# A minibinder against ribonuclease VapC: review of substitutions

The starting design was a helical minibinder of 76 residues, directed at ribonuclease VapC from Microbacterium.

Starting design: SLEPVSAREILRVVEEFAERFADESPEFGRFVRKVLAELVTTEDQERARAIVELLRRGAAGELSGEEAEREIERLL

Target: MIYLDTSAAAKALIDEDGSDPVRRLFADGTAFISSKLLAVELHAVADRRMISADAAQELLDRVALVALNDGILDEAVSMHSGLRTLDALHLATAVRLKDVVTGILTFDTELADAAARQDIRAVVA

Co-folded model of the target and the binder:
């Protein structure tokens, strides 16, 4: 499966540079997985951009959303990734899911670089 | 076997179950993704094996989609 962060999910919701390749991956039936944090973040993106909550929810309904647990939180702390808190939680979730995840789709270069140090390749859309 | 359920086996059994019930509602698709998300993160291997067995029975046609959903929901 491909781990999806907020920057990549926002490309599918908003019509901007990079949106078409991400939308094609969704249309092709790509198996996406992410944190439940994505649900909160993507709805916040929709609110800020005056996009319907229904559009955000339709995207979220196509992603397997993994709950935060103490193990993920502890991993995020112990990794010392240097990332912002939400990105550190996404990375910790992706690392915990290494056996299921074959790559990460993100437009955040700091997150992509941190994932590469954990042997999670960045997917090119 | 009492070995941990592998991520590869989880993905295989979830895909077979989803394929068998592909004509179900969008709500059923959301249910399947919820089950996948639970199975890949759970530390409760006994519960995970029980859910995987229900998915296998559903994919084999031994349970209807509705029966499998109902039994799995009790374990979530």
């Amino acid at each position: 499966m491909i781990y999806l962060d907020t920057s990549a999910a926002a490309k599918a919701l908003i019509d901007e540079d990079g949106s078409d390749p991400v939308r094609r991956l969704f249309a092709d039936g790509t198996a996406f997985i992410s944190s439940k944090l994505l649900a909160v973040e993507l709805h916040a993106v929709a609110d800020r951009r005056m996009i319907s909550a229904d559009a955000a929810q339709e995207l979220l309904d196509r992603v397997a959303l993994v709950a935060l647990n103490d193990g993920i939180l502890d991993e995020a702390v112990s990794m010392h990734s240097g990332l912002r808190t939400l990105d550190a939680l996404h990375l910790a979730t992706a690392v915990r899911l290494k056996d299921v995840v074959t790559g990460i789709l993100t437009f955040d270069t700091e997150l992509a670089d941190a994932a590469a140090r954990q042997d999670i390749r960045a997917v090119v859309a | 076997s009492l070995e941990p359920v592998s991520a590869r086996e989880i993905l295989r059994v979830v895909e077979e179950f989803a394929e068998r019930f592909a004509d179900e509602s969008p709500e059923f698709g959301r249910f399947v993704r919820k089950v996948l998300a639970e199975l890949v993160t759970t530390e409760d291997q006994e519960r995970a094996r029980a859910i995987v067995e229900l998915l296998r029975r559903g994919a084999a046609g031994e349970l209807s989609g509705e029966e499998a959903e109902r039994e799995i929901e009790r374990l979530l």

Every structure and binding outcome described here was predicted computationally, not measured.

Binder helix 2 supplied most of the interface. Its R30 formed a salt bridge with target D61, while its R33 hydrogen-bonded to the D61 backbone and lay along target R62, V63 and A64. Further on, binder L36 met target M1, binder A37 met target V66, and binder V40 rested against target L97 and V100. In the following loop, T41 touched target V66 and E43 paired with target R96. Helix 1 placed A7 against target D99 and L11 against target M1 and V100.

## Candidate 1: R33K

Our calculations indicated that R33K disfavored complex formation. No reliable binding pose emerged. Lysine kept the positive charge, so charge alone was probably insufficient: arginine's flat, branched tip may be better at reaching the target D61 backbone while lying along the neighboring residues. The starting design remained the baseline.

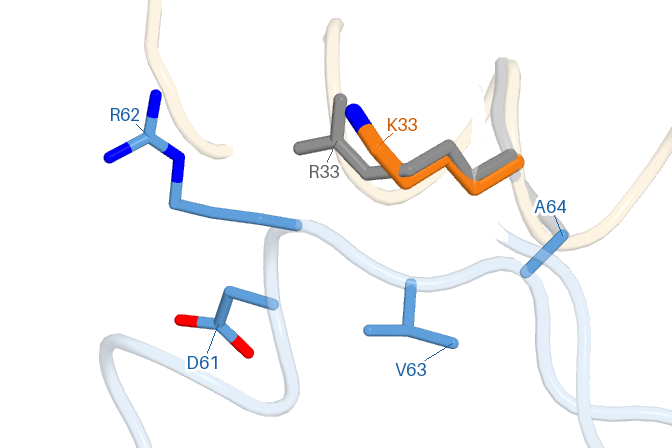
R33K beside target D61, R62, V63 and A64, with the old side chain in gray, the new one in orange and target residues in blue. Here and below, any dashes link polar atoms that lie close in one sampled model; only those that persist from model to model count as bonds in the text.

## Candidate 2: S1N, F21H, A37G and E66A

This variant was dropped, as it was predicted to bind far worse. Of the replaced binder residues, only A37 had steadily touched the target, at V66, and the variant could not be placed with confidence. Glycine removes that methyl group and tends to loosen helices, but its effect was not separated from the others.

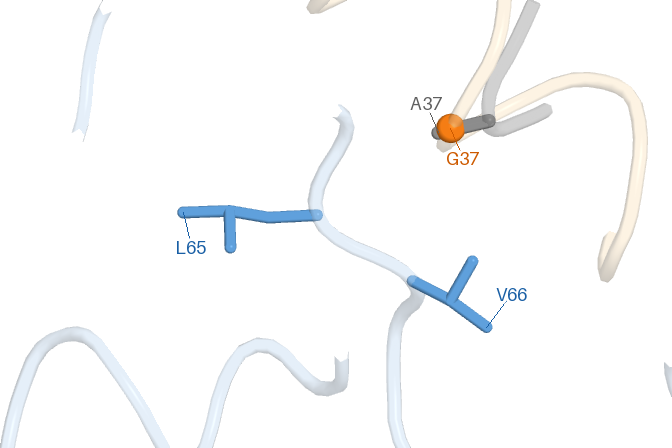
A37G beside target L65 and V66.

## Candidate 3: R33Q

Owing to R33Q, the modelled complex weakened, and the baseline stood. The binder's position became uncertain. Glutamine can donate hydrogen bonds, but it is shorter than arginine and uncharged, and presumably could not reproduce the fit along target D61 to A64.

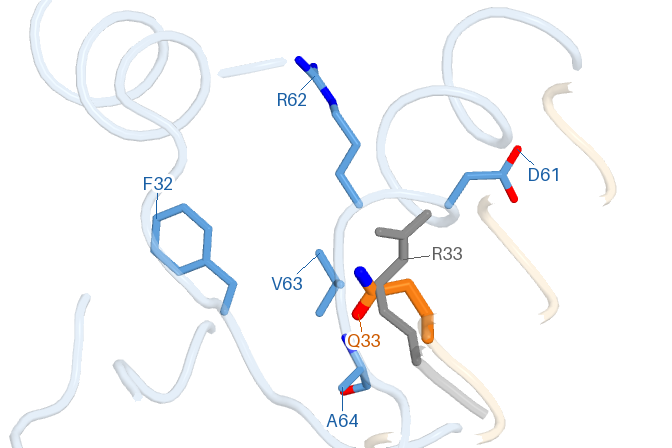
R33Q near target F32, D61, R62, V63 and A64.

## Candidate 4: A7Q and R30K

The calculations indicated that A7Q with R30K strongly favored complex formation, and both entered the baseline. Where alanine had only touched target D99, binder Q7 also hydrogen-bonded to the target R96 backbone. Neighboring binder R8 gained a salt bridge with D99, and binder K30 preserved the one with target D61. The new contacts suggested firmer anchoring of helix 1, although neither substitution was tried alone.

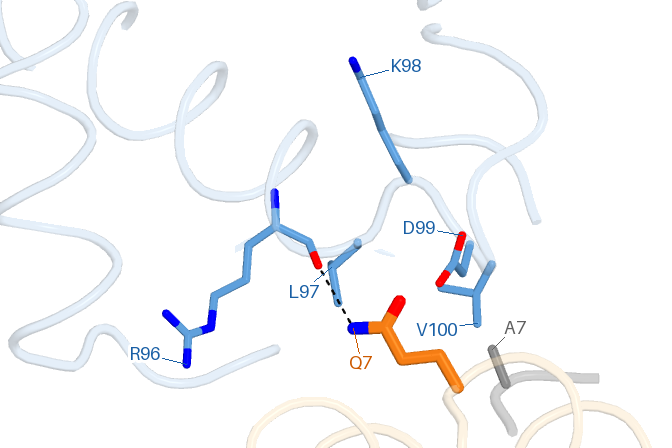
A7Q beside target R96, L97, K98, D99 and V100.

## Candidate 5: T41L

The T41L variant was a keeper, predicted to bind better, and became the baseline. Threonine had reached only target V66, whereas leucine also reached I72, L97 and R96. The longer, nonpolar side chain probably covered this largely hydrophobic patch more fully. Binder V40 picked up contact with target V100, as seen in the starting design, while binder R8 lost its salt bridge to target D99.

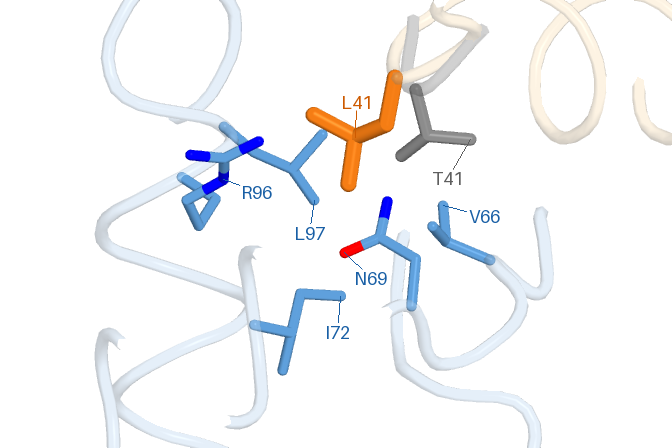
T41L among target V66, N69, I72, R96 and L97.

## Candidate 6: S25G and I51V

With S25G and I51V, the predicted complex strengthened, and both were carried forward. Neither binder position, 25 in a loop or 51 in helix 3, steadily touched the target before or after. The contacts did not explain the gain.

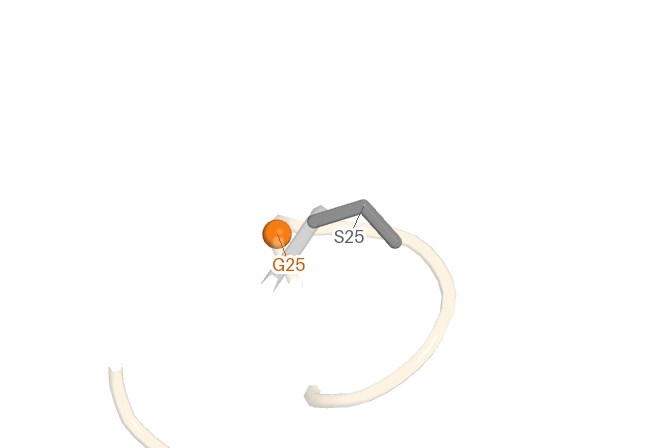
S25G, with no target residue close enough to be drawn.

## Candidate 7: L36F

Our calculations indicated that L36F was roughly neutral toward complex formation, so the baseline kept leucine. The ring retained contact with target M1 and added target I33 and V100, but binder V40 lost its own contact with V100. The gain and loss may have offset each other.

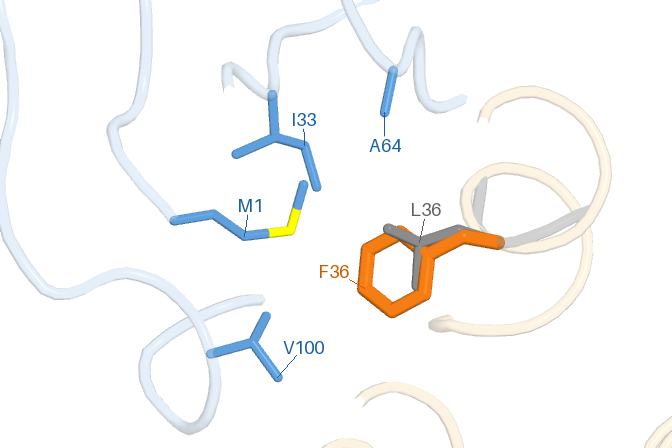
L36F beside target M1, I33, A64 and V100.

## Candidate 8: Q7L and L36W

The Q7L and L36W variant was dropped for much poorer predicted binding. In the baseline, binder Q7 by now hydrogen-bonded to the backbones of target R96 and D99. Leucine's side chain cannot make such bonds, and it touched only target V100. Binder W36 met target M1 and V100, while binder R8, L11 and R33 lost contact with target D99, M1 and A64, respectively. Lost anchoring, crowding by tryptophan, or both could have been responsible.

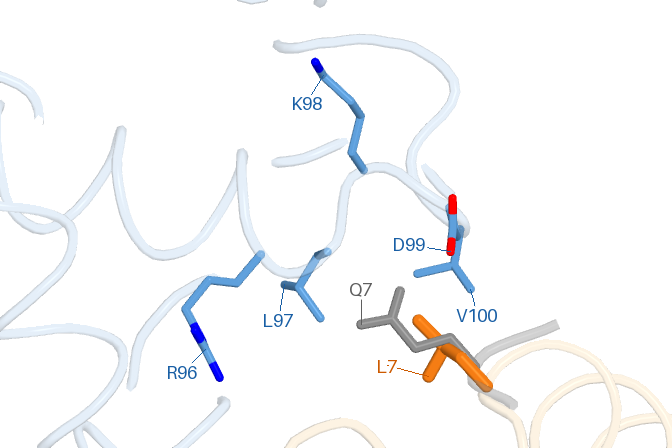
Q7L beside target R96, L97, D99 and V100.

## Candidate 9: L41F

Owing to L41F, the computed complex weakened, and leucine stayed. Phenylalanine touched the same target residues as leucine had. However, binder Q7 traded its contacts with target L97 and D99, including the D99 hydrogen bond, for contact with target V100. The bulkier ring may have nudged helix 1 out of position.

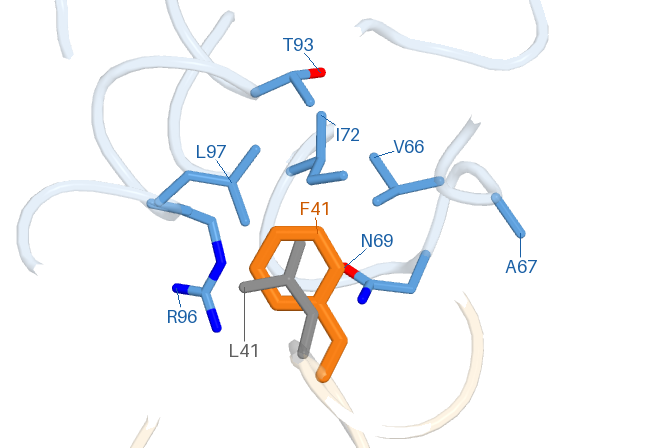
L41F among target V66, I72, R96 and L97.

## Candidate 10: A48V

The calculations indicated that A48V strongly disfavored complex formation, leaving the baseline unchanged. Binder A48, in helix 3, had no stable contact with the target, and the variant gave no dependable pose. The interface offered no explanation.

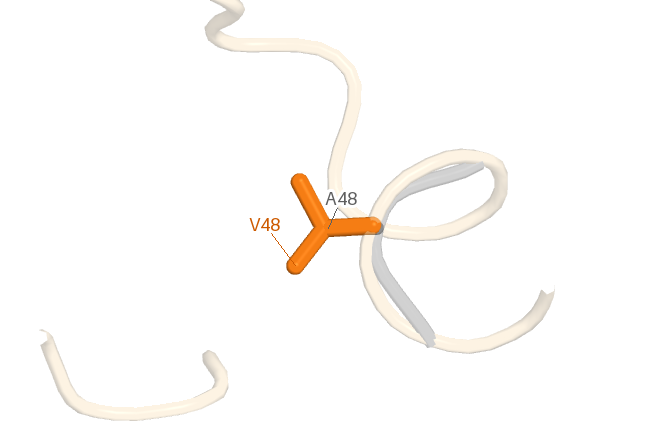
A48V laid onto the baseline pose, with no target residue near enough to be drawn.

## Candidate 11: L36F and S64T

The L36F and S64T variant brought no real gain or loss in predicted binding and was not adopted. Binder F36 reached target I33 as well as M1, and binder V40 again parted from target V100. Binder loop position 64 made no lasting target contact with either side chain.

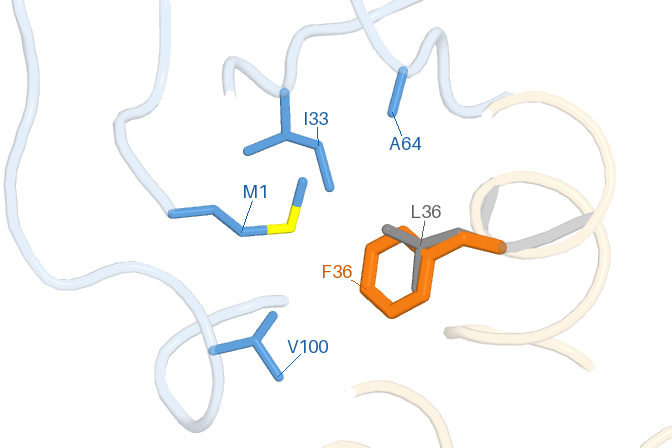
L36F near target M1, I33, A64 and V100.

## Candidate 12: Q7Y and L36Y

With Q7Y and L36Y, the modelled complex weakened sharply, and both were discarded. No trustworthy pose remained. Tyrosine at binder position 7 probably could not match glutamine's hydrogen bonds to the target backbone, while at 36 it may have pushed a hydroxyl into the nonpolar surface around target M1.

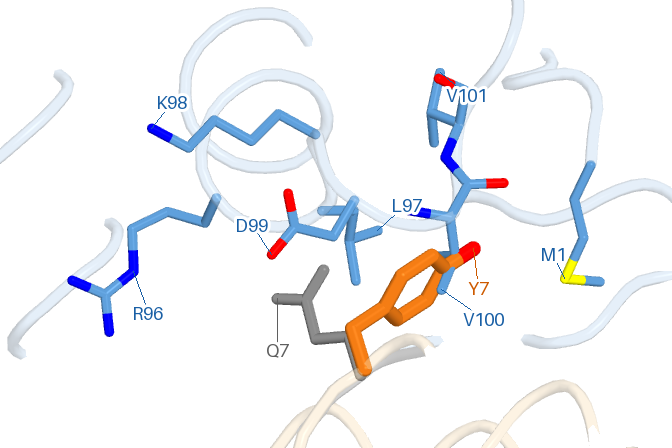
Q7Y laid onto the baseline pose near target M1, R96, L97, D99 and V100.

## Candidate 13: Q7M and R33Y

Our calculations indicated that Q7M with R33Y heavily disfavored complex formation, and the pair was rejected. The binder had no well-defined placement. Both original side chains had hydrogen-bonded to the target backbone, so helices 1 and 2 plausibly each lost an anchor.

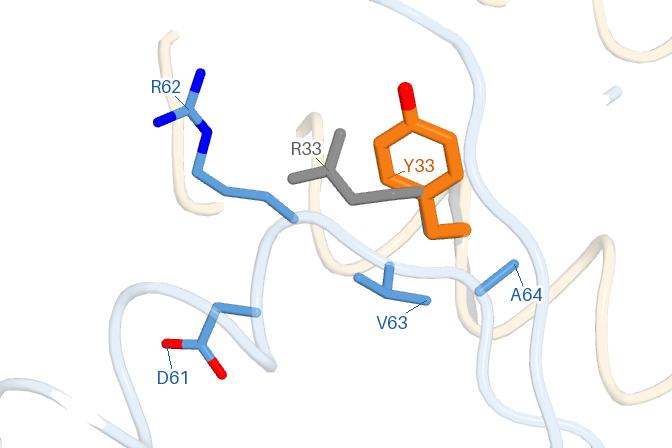
R33Y laid onto the baseline pose beside target D61, R62, V63 and A64.

## Candidate 14: E38K and L41R

The E38K and L41R variant was expected to bind far worse and was dropped. Its pose was unresolved. Binder E38 had only grazed target K36, while binder L41 had covered the hydrophobic patch beside target R96. Each substitution would bring a positive charge near another, and arginine would also forfeit leucine's nonpolar fit.

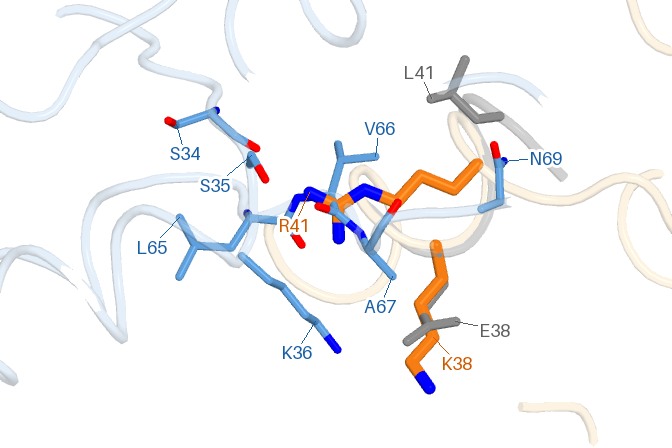
L41R and E38K laid onto the baseline pose near target K36, L65, V66 and N69.

## Candidate 15: Q7F, R8I, L11F and R33M

Owing to these substitutions, the predicted complex weakened greatly, and none was kept. No convincing arrangement was found. Binder Q7, R8 and R33 had faced backbone groups or charged residues around target D99 and D61, which nonpolar replacements would be unlikely to satisfy. L11F also added bulk where leucine had met target M1 and V100.

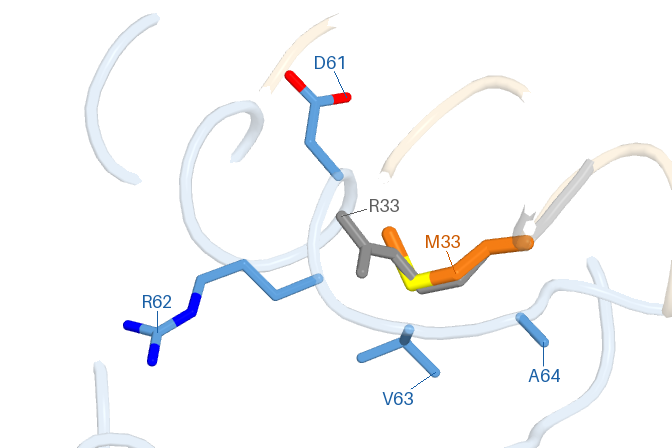
R33M laid onto the baseline pose beside target D61, R62, V63 and A64.

## Candidate 16: L11Q, R33Q, V40A and L41R

The calculations indicated that this set strongly disfavored complex formation, and the baseline held. The variant could not be reliably positioned. Binder L11, V40 and L41 had all covered hydrophobic target surface, and their replacements were polar, smaller and charged, respectively. R33Q had already been unfavorable alone, so several losses may have accumulated.

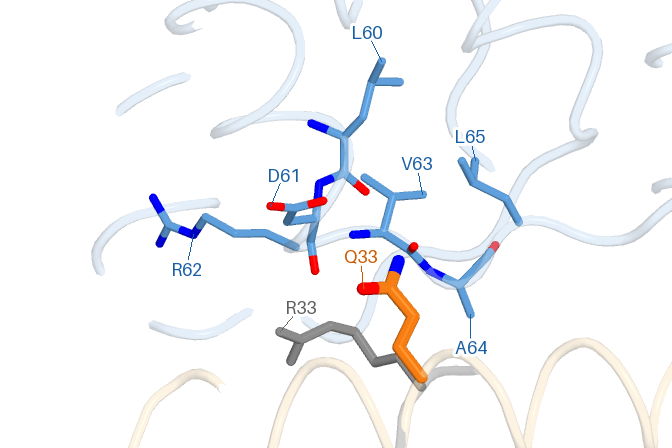
R33Q laid onto the baseline pose along target L60 to L65.

## Candidate 17: L41S

The L41S variant was dropped, with weaker predicted binding. Binder S41 made a backbone hydrogen bond to target N69 but gave up all of leucine's packing. Binder Q7 also lost its hydrogen bond to target D99, and binder V40 its contact with target V100. The new polar bond apparently could not replace the hydrophobic coverage.

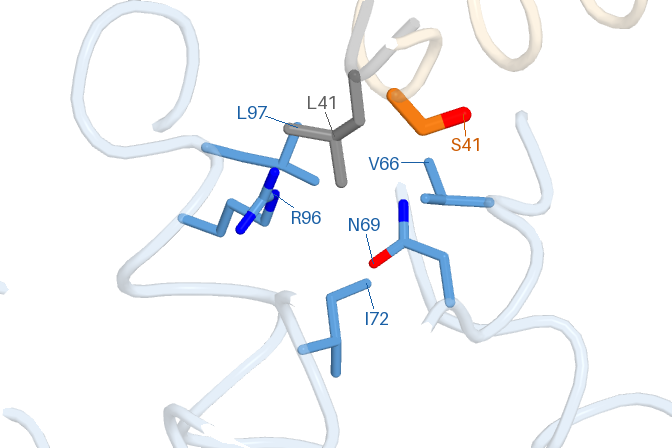
L41S among target V66, N69, I72, R96 and L97.

## Candidate 18: F21H, L36F, T42S and A48V

With these substitutions together, the modelled complex strengthened, and all were retained. Binder F36 again touched target M1, I33 and V100, while binder V40 lost V100. Binder positions 21, 42 and 48 had no persistent target contacts, so the interface did not account for the gain. Alone, L36F had been neutral and A48V strongly unfavorable, and F21H had belonged to a much poorer variant, suggesting that their effects depended on context.

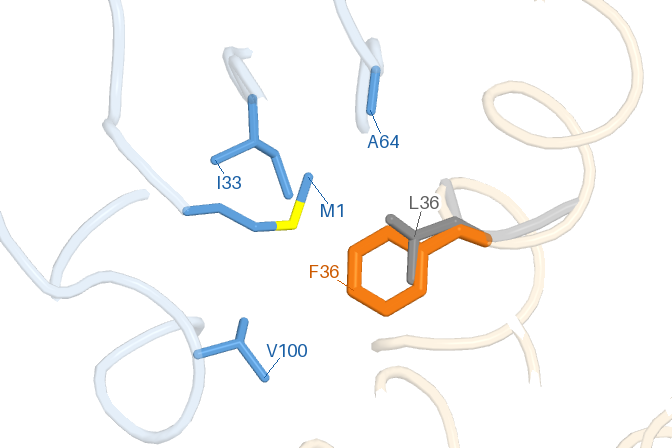
L36F against target M1, I33, A64 and V100.

## The final design

Candidate 18 was the best overall and was predicted to bind far better than the starting design, with a confidently modelled interface. It carried A7Q, F21H, S25G, R30K, L36F, T41L, T42S, A48V and I51V.

Final sequence: SLEPVSQREILRVVEEFAERHADEGPEFGKFVRKVFAELVLSEDQERVRAVVELLRRGAAGELSGEEAEREIERLL

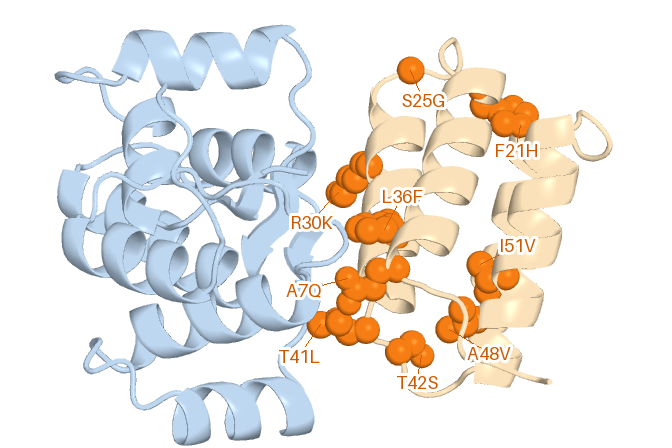
The final complex, with the target in pale blue, the binder in pale orange and side chains that differ from the start as orange spheres.

## What this target wants from a binder

The predictions favored a hydrophobic center flanked by polar anchors. On the binder, those anchors were glutamine at 7, bonded to the backbones of target R96 and D99, and arginine at 33, bonded to the backbone of target D61. Either lysine or arginine at binder position 30 supplied a salt bridge to D61.

In the center, leucine at binder position 41 suited target V66, I72, R96 and L97 better than threonine, serine or phenylalanine. Binder position 36 accepted leucine or phenylalanine against target M1. Binder L11, A37 and V40 completed the nonpolar face, though none was varied alone.

The predictions argued against replacing binder Q7 with nonpolar or aromatic residues, exchanging R33 even for lysine, or putting polar or bulkier side chains at 41. Tryptophan and tyrosine at 36 appeared only in poor variants that also lost Q7. Positions away from the interface mattered too, and could be judged only in the full sequence that carried them.